Biochemist: The starting design is an antibody Fv against a bacterial ArsR family transcriptional regulator.

The target sequence is: MVDNSSSLDTVFRALADPTRRAMLRELATHPRTVSELAAPFDISLAGASKHIQILERAGLIQREVQGRVHTCRLDARPLHVGAEWIRHYERFWNQKLDVLDSLLRAEDARTSTAPSPSLPRTRKPPTSRRKP

The starting Fv is: VH: QVQLKQSGAELVRPGASVKLSCKASGYTFTDYGMNWLKKRPGQGLEWIARIYPEDGYIYYNENFKDKATLTAEKSSSNVYMQLSSLTSEDSAVYFCARDKNKVGTISNGGLDVWGTGTTVTVSS VL: DIVMTQSQKFMSTSGGDRVSITCKTSQNLGNRVAWFQQKPGQSPKLLIYSASTRHTGVSDRFTGSGSGTEFIFTISYAQSEDLADYFCHQSTGTSSTFGAGTKLELK

Backbone model:
Amino acid sequence: MVDNSSSLDTVFRALADPTRRAMLRELATHPRTVSELAAPFDISLAGASKHIQILERAGLIQREVQGRVHTCRLDARPLHVGAEWIRHYERFWNQKLDVLDSLLRAEDARTSTAPSPSLPRTRKPPTSRRKP
Amino acid sequence: QVQLKQSGAELVRPGASVKLSCKASGYTFTDYGMNWLKKRPGQGLEWIARIYPEDGYIYYNENFKDKATLTAEKSSSNVYMQLSSLTSEDSAVYFCARDKNKVGTISNGGLDVWGTGTTVTVSS
Amino acid sequence: DIVMTQSQKFMSTSGGDRVSITCKTSQNLGNRVAWFQQKPGQSPKLLIYSASTRHTGVSDRFTGSGSGTEFIFTISYAQSEDLADYFCHQSTGTSSTFGAGTKLELK
């Protein structure tokens, strides 16, 4: 399996900080100016700006400029890439060796995004034995 | 143990300046904001300013912007406040107090460690 | 700037009674309010932070409640050692504000 390590690395680095995760949580409720986003934190404005730049570089916020007002909005799209990477390994705990085997076979299928083999939403296994 | 040690009482003349100190010990100095506060008899506490020692950034109460100047010295874990052009209105007890939570966390309103206060008396 | 209003400057206790002090704020602060006690000649002492969380070592007779724009500090069984000034506090990235205080006195 080959991932887009540059984009994925940037997202995970941005998320590896509790202040930045809390800022994203604030933006999940509504958009905020830079000052409004910094205000609930014990932080310098310079420190807040550095965090916001890191989030912006990761594509996790979009900055909208109207005159002198800079408004930050959550953009959750890059989170989806990280979530898919994590979910691929989550099956390991649910499917033991079968999940591990699937990951090894998926190594050559990096361009395969077929929705069926990696993300089945089976409520019940249809082929399982029926003794509950 | 976490402590804030303040400099001793000051008796000064009107028009002079005074520099108060607050030495932090027992914790990582640059991880927390430091506040200065004014208390006059019969009046409530007034917040003067907060400095973040890591980057030296300061938030000032607008009413004290022309009165107080804060600095921090990382090597000695000291915060200083200079009060200029002193008048009788500046006679008070001045406290330093540390923000409870580390820089970057949601504020909880707490100031968990306080200095014992420095009395400044401006005599006419 | 954020205004913290304690409408009562003085409150009286006969001892053993319940005392409640209200702090109203000009903006929604969520739970970002703290309560302090100050006795004459002493530094302020943190009692409650995050609106309702007791600081380490604080008696369970002291409780805090409320959120948003109204916060209440309660002493369940007022004692002589509780005679002091009490005030609420908030901080933001740009400022810090105290209520004017409420003095608890013996009746």

How does it sit?

Structural biologist: All structures and binding effects here are computed predictions, with no experiment behind them. Numbering runs sequentially along each chain, without an antibody scheme. The Fv grips the target's loop from P40 to S44 and the helical residues flanking it. Heavy-chain CDR-H3 runs along P40 to I43, CDR-H2 covers D42 to L45, and light-chain residues meet A39 and P40.

Biochemist: The first trial combines heavy-chain G104N and I106T. What happens?

Structural biologist: A large predicted loss. In the starting design, our baseline, the G104 backbone hydrogen-bonds to target T19 and the D42 backbone, while I106 packs against target P40 and F41. The variant has no reliable pose. Added bulk at 104 or a smaller, more polar side chain at 106 could each be responsible.

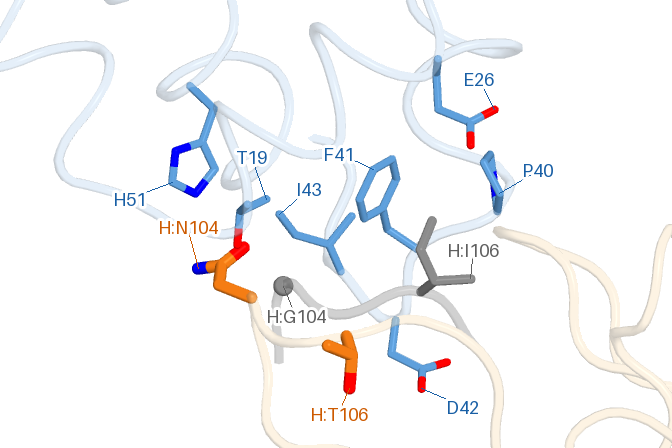
Heavy-chain G104N and I106T overlaid on the baseline pose near target T19 and P40 to I43, with old side chains gray, new ones orange and target residues blue. These views use one predicted model apiece and draw its polar contacts as dashes; the text counts only contacts that most of the models share.

Biochemist: What about heavy-chain Y57D?

Structural biologist: Predicted affinity decreases sharply. This CDR-H2 tyrosine lies against target S44 and L45, and with aspartate the Fv cannot be placed with confidence. A short, charged side chain is probably a poor substitute for a broad ring beside a leucine.

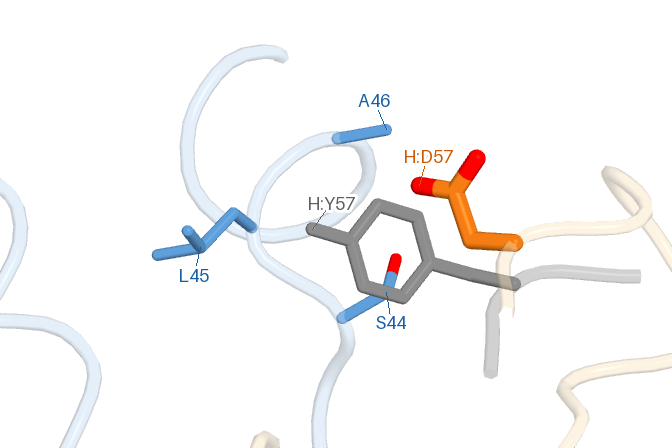
Heavy-chain Y57D beside target S44, L45 and A46.

Biochemist: And heavy-chain Y57D together with S107G?

Structural biologist: The pair badly underperforms in silico, again with an uncertain pose. S107, in CDR-H3, has a backbone hydrogen bond to target P40 and also bonds to D42. Glycine removes its hydroxyl, but Y57D is already so damaging that we learn little about 107.

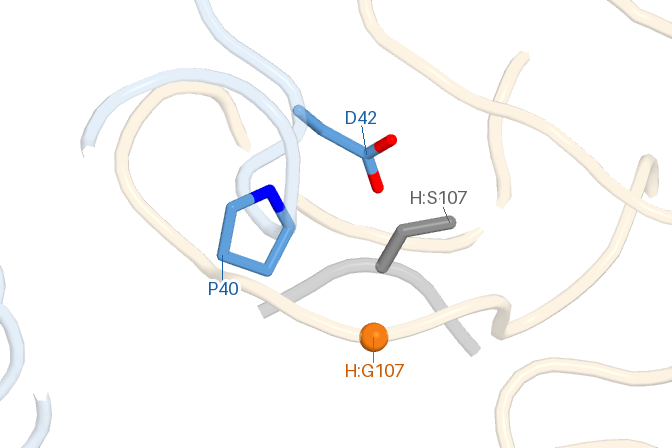
Heavy-chain S107G overlaid on the baseline pose beside target P40 and D42.

Biochemist: How does heavy-chain Y57N fare?

Structural biologist: It is strongly disfavored by the calculation, and no dependable pose emerges. Asparagine is about the size of aspartate but neutral, so charge alone is unlikely to explain Y57D. Both give up the ring that covers target S44 and L45.

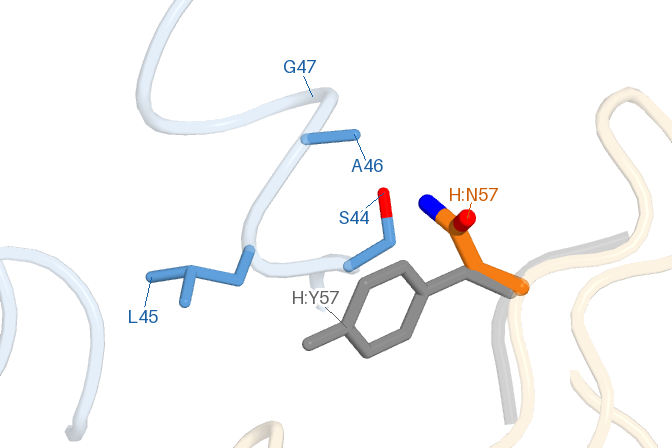
Heavy-chain Y57N overlaid on the baseline pose beside target S44 to G47.

Biochemist: What does heavy-chain Y57I do?

Structural biologist: The modelled interaction gets much weaker, and the placement is again unresolved. Isoleucine is hydrophobic, yet its branched shape apparently cannot stand in for tyrosine. I infer that target S44 and L45 suit the ring's reach and flat face.

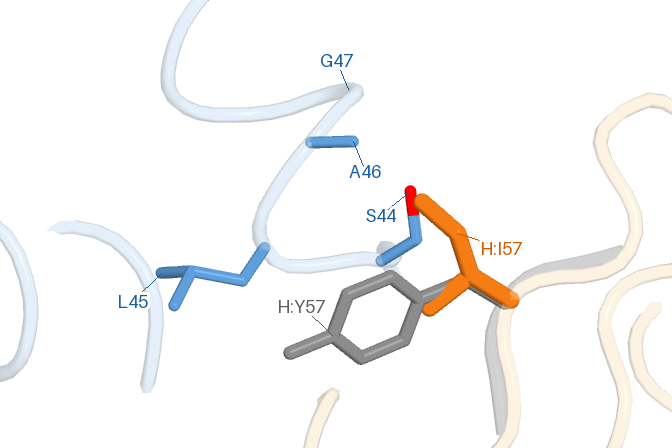
Heavy-chain Y57I overlaid on the baseline pose beside target S44 to G47.

Biochemist: The next trial pairs heavy-chain Y52G with light-chain R32T.

Structural biologist: That brings a large predicted loss. Heavy-chain Y52 rests on target D42, I43 and S44 and hydrogen-bonds to the I43 backbone, while light-chain R32 leans on target P40. Shortening both plausibly strips support from both ends of the loop, but without a trustworthy pose or single changes I cannot divide the blame.

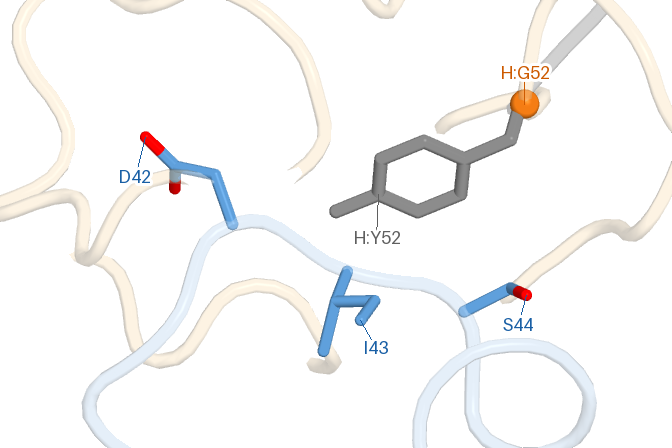
Heavy-chain Y52G overlaid on the baseline pose beside target D42, I43 and S44.

Biochemist: And heavy-chain I106S alone?

Structural biologist: Predicted affinity decreases steeply, with no convincing pose. Isoleucine offers a nonpolar surface to the rings of target P40 and F41, which a small, polar serine can hardly supply. That suggests I106T could have contributed to the first trial's result.

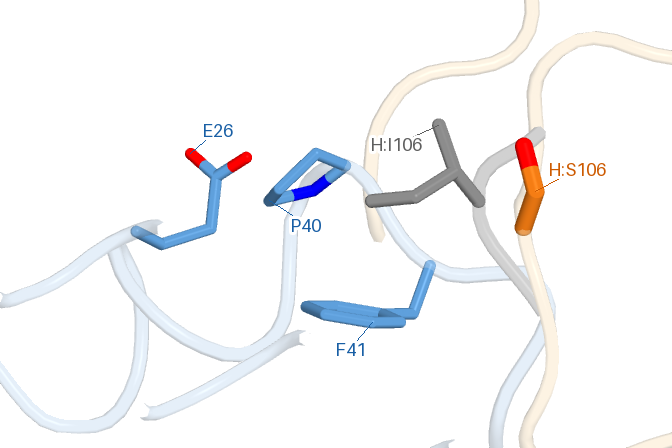
Heavy-chain I106S overlaid on the baseline pose near target E26, P40 and F41.

Biochemist: What comes of heavy-chain K100L?

Structural biologist: A predicted gain, and it becomes the baseline. Neither lysine nor leucine at this CDR-H3 position makes a persistent contact with the target, so direct contacts don't explain it. An effect on the shape of CDR-H3 is possible, but that is conjecture.

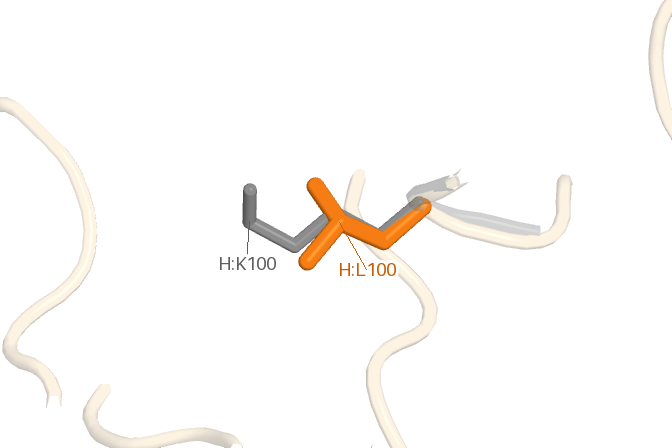
Heavy-chain K100L, with no target residue near enough to be drawn.

Biochemist: With L100 in place, how about heavy-chain Y59R?

Structural biologist: It underperforms in silico by a wide margin. Y59, in CDR-H2, hydrogen-bonds to the backbone of target I43 and L45 and packs against S44. The arginine variant has no reliable placement. Arginine can donate hydrogen bonds, but it probably cannot imitate a rigid ring holding a hydroxyl that both donates and accepts.

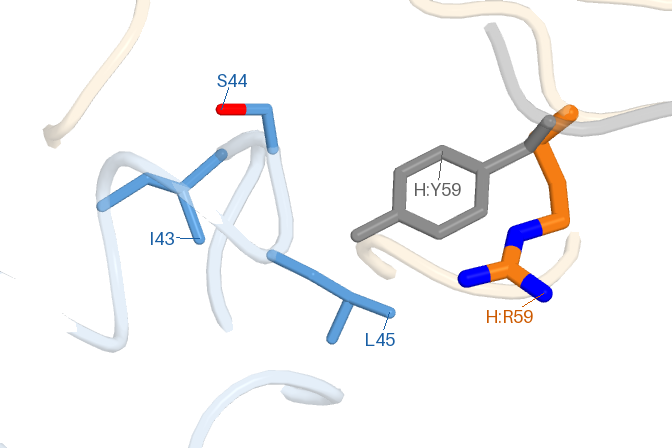
Heavy-chain Y59R beside target I43, S44 and L45.

Biochemist: And heavy-chain D55L with S107L?

Structural biologist: The calculation strongly disfavors them, and the pose becomes uncertain. D55, in CDR-H2, hydrogen-bonds to target S44. In this baseline S107 bonds to the backbone of target P40 and D42 and to the D42 side chain. Leucine side chains cannot hydrogen-bond, so either replacement could be costly.

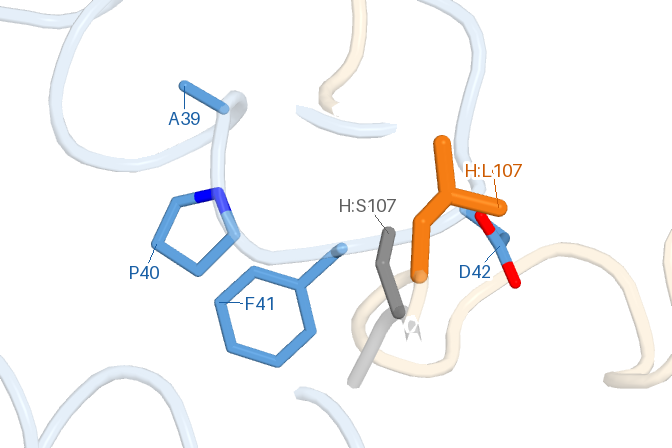
Heavy-chain S107L overlaid on the baseline pose beside target A39 to D42.

Biochemist: What about heavy-chain S107T by itself?

Structural biologist: The modelled interaction gets weaker, though less drastically. Threonine keeps the bonds to target P40 and packs against P40, F41 and D42, but loses serine's bonds to D42. Heavy-chain Y52 gains a hydrogen bond to D42, and heavy-chain D99 now presses against that like-charged residue. The extra methyl may disturb this polar arrangement more than the new packing repays.

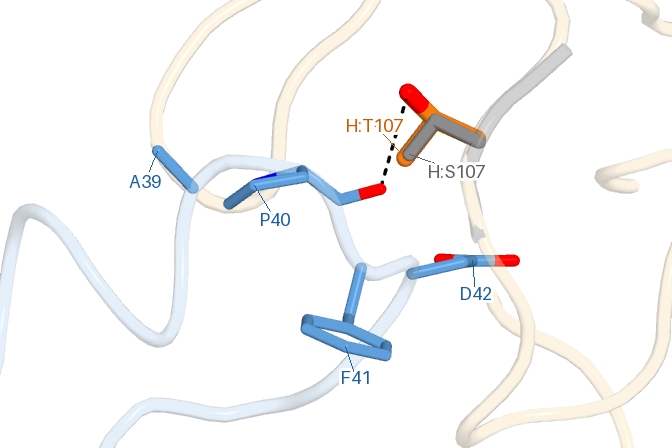
Heavy-chain S107T beside target A39 to D42.

Biochemist: Next come heavy-chain Y52L and Y59D together.

Structural biologist: Predicted affinity decreases greatly, and the complex has no well-defined pose. Both tyrosines pack on target S44 and hydrogen-bond to the I43 backbone. Leucine lacks the hydroxyl and aspartate lacks the reach, so either could undo that grip.

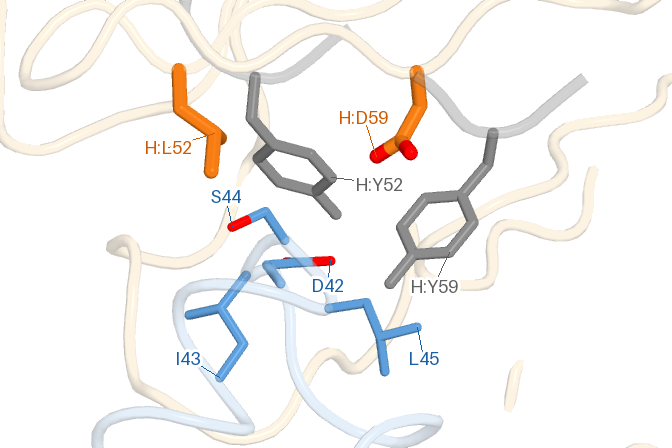
Heavy-chain Y52L and Y59D beside target D42 to L45.

Biochemist: What happens with heavy-chain N101M and light-chain G93S?

Structural biologist: Together they give a large predicted loss. Heavy-chain 101 only grazes target D42, before and after. Light-chain G93, in CDR-L3, makes backbone hydrogen bonds to target A39 and F41; serine keeps the first and packs on A39 but loses the second. A side chain may hinder the close approach of the backbones, although N101M could also contribute.

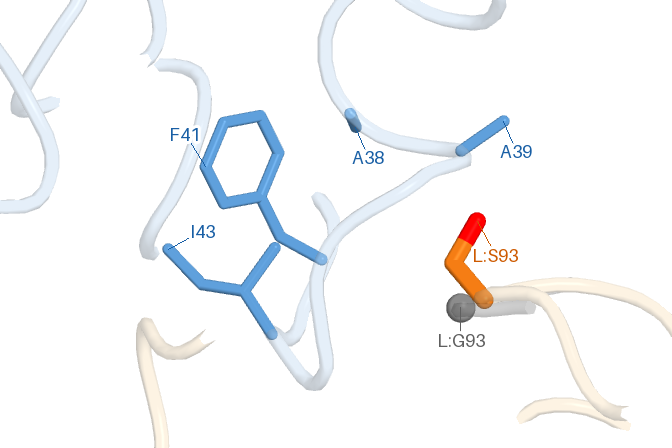
Light-chain G93S beside target A38, A39, F41 and I43.

Biochemist: And heavy-chain D99N?

Structural biologist: It is favored by the calculation and joins L100 in the baseline. D99, in CDR-H3, puts a negative charge close to target D42. Asparagine is similar in size but neutral, and it hydrogen-bonds to D42 and packs against it. Heavy-chain Y52 also gains a bond to D42, while heavy-chain S107 loses its bond to that side chain. Replacing repulsion with a hydrogen-bond donor is the likely benefit.

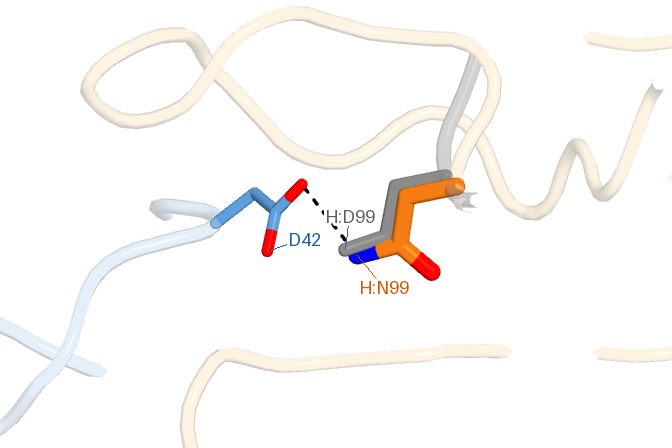
Heavy-chain D99N beside target D42.

Biochemist: From there, what do heavy-chain S107H and light-chain T94D do?

Structural biologist: The pair outperforms the baseline in silico, and both changes are carried forward. Histidine keeps the backbone-to-backbone bond with target P40. It trades serine's other bonds to the P40 and D42 backbone for one to the F41 backbone, and packs against all three residues. Light-chain 94 has no lasting target contact as either residue. Histidine's polar ring offers the more visible explanation, but neither change is tested alone. Threonine packs on the same residues and is disfavored in an earlier baseline, so packing alone seems insufficient.

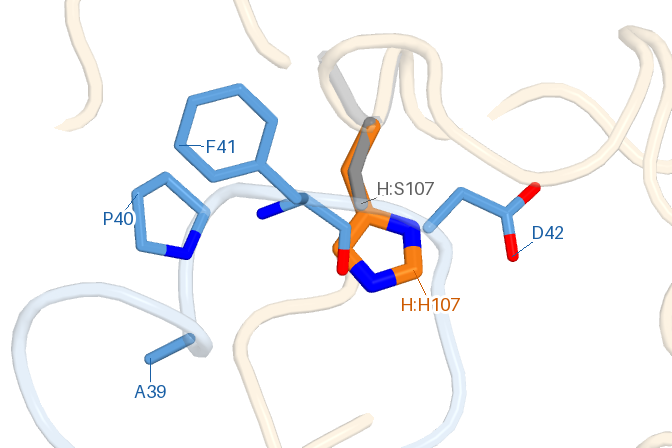
Heavy-chain S107H beside target A39 to D42.

Biochemist: How about heavy-chain Y57R with Y59V?

Structural biologist: The modelled interaction gets far weaker. R57 still touches target S44 but no longer L45, and V59 makes none of the tyrosine's contacts. Heavy-chain Y52 also loses its packing on target I43 and S44 and its bond to the I43 backbone. A new bond from heavy-chain N101 to target D42 evidently doesn't compensate. The three tyrosines seem to hold this stretch as a unit.

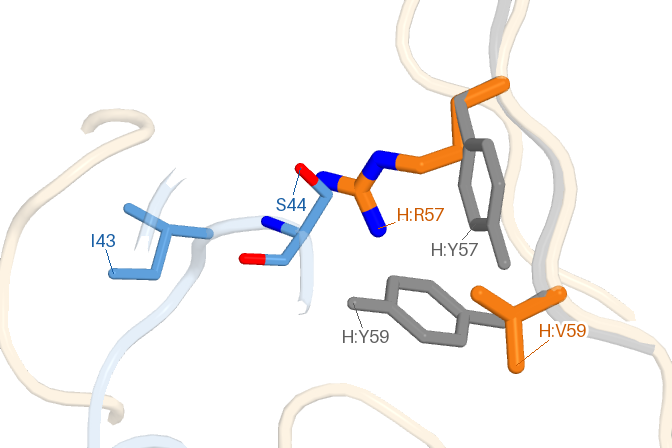
Heavy-chain Y57R and Y59V near target I43 and S44, with the old binder overlaid on the new pose.

Biochemist: And heavy-chain G104H?

Structural biologist: It is heavily disfavored by the calculation. Histidine keeps the backbone bonds to target T19 and D42, packs on I43 and hydrogen-bonds to target H51, and heavy-chain Y59 gains packing on L45. However, heavy-chain V103 loses its packing on I43, and heavy-chain I106 loses P40. A side chain at 104 may push its neighbours out of place, which could apply to G104N too.

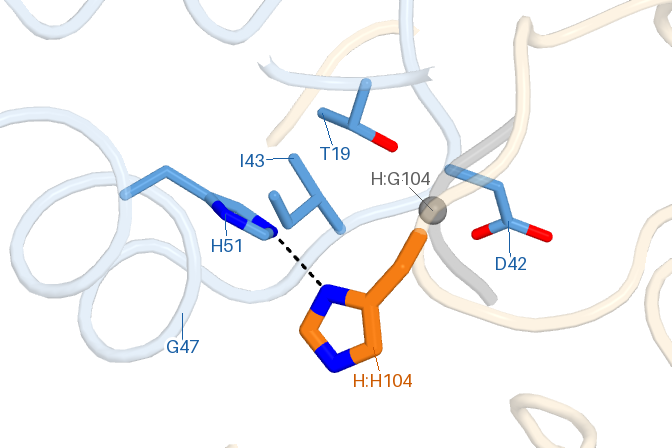
Heavy-chain G104H among target T19, D42, I43, G47 and H51.

Biochemist: Which design comes out best overall?

Structural biologist: The one carrying heavy-chain D99N, K100L and S107H with light-chain T94D. It far outperforms the start in silico, though confidence in its predicted interface is only moderate.

Its sequence is: VH: QVQLKQSGAELVRPGASVKLSCKASGYTFTDYGMNWLKKRPGQGLEWIARIYPEDGYIYYNENFKDKATLTAEKSSSNVYMQLSSLTSEDSAVYFCARNLNKVGTIHNGGLDVWGTGTTVTVSS VL: DIVMTQSQKFMSTSGGDRVSITCKTSQNLGNRVAWFQQKPGQSPKLLIYSASTRHTGVSDRFTGSGSGTEFIFTISYAQSEDLADYFCHQSTGDSSTFGAGTKLELK

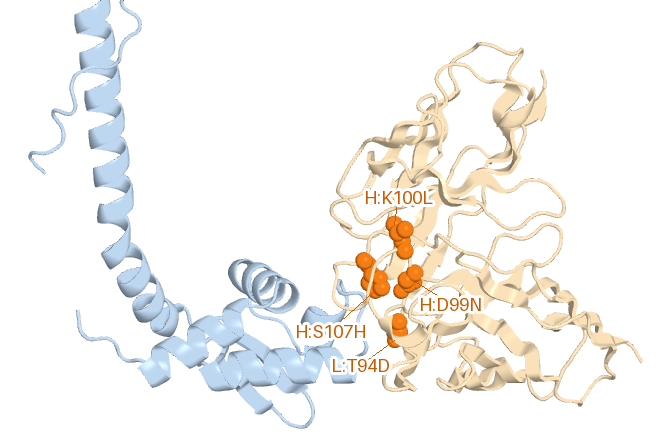
The whole final complex, with the target pale blue, the binder pale orange and side chains that differ from the start as orange spheres.

Biochemist: So what does this target want from a binder?

Structural biologist: The predictions favor a close fit to target A39 through L45, with many hydrogen bonds to its backbone. Around target I43 to L45, they favor tyrosines at heavy-chain 52, 57 and 59, with the clearest evidence at 57. Heavy-chain D55 supplies a bond to target S44, though it is never changed alone.

Target D42 appears to prefer a neutral donor such as heavy-chain N99. Target P40 and F41 suit hydrophobic heavy-chain I106, and H107 fits beside them with both packing and hydrogen bonding. Heavy-chain L100 is favored without a steady target contact, while the role of light-chain D94 is unresolved. Glycine is the favored choice at heavy-chain 104 and, less certainly, light-chain 93, where backbone meets backbone.

The predictions argue against putting a negative charge next to target D42, replacing the CDR-H2 tyrosines, making heavy-chain 106 small and polar, or adding bulk that wins new contacts at the expense of existing packing.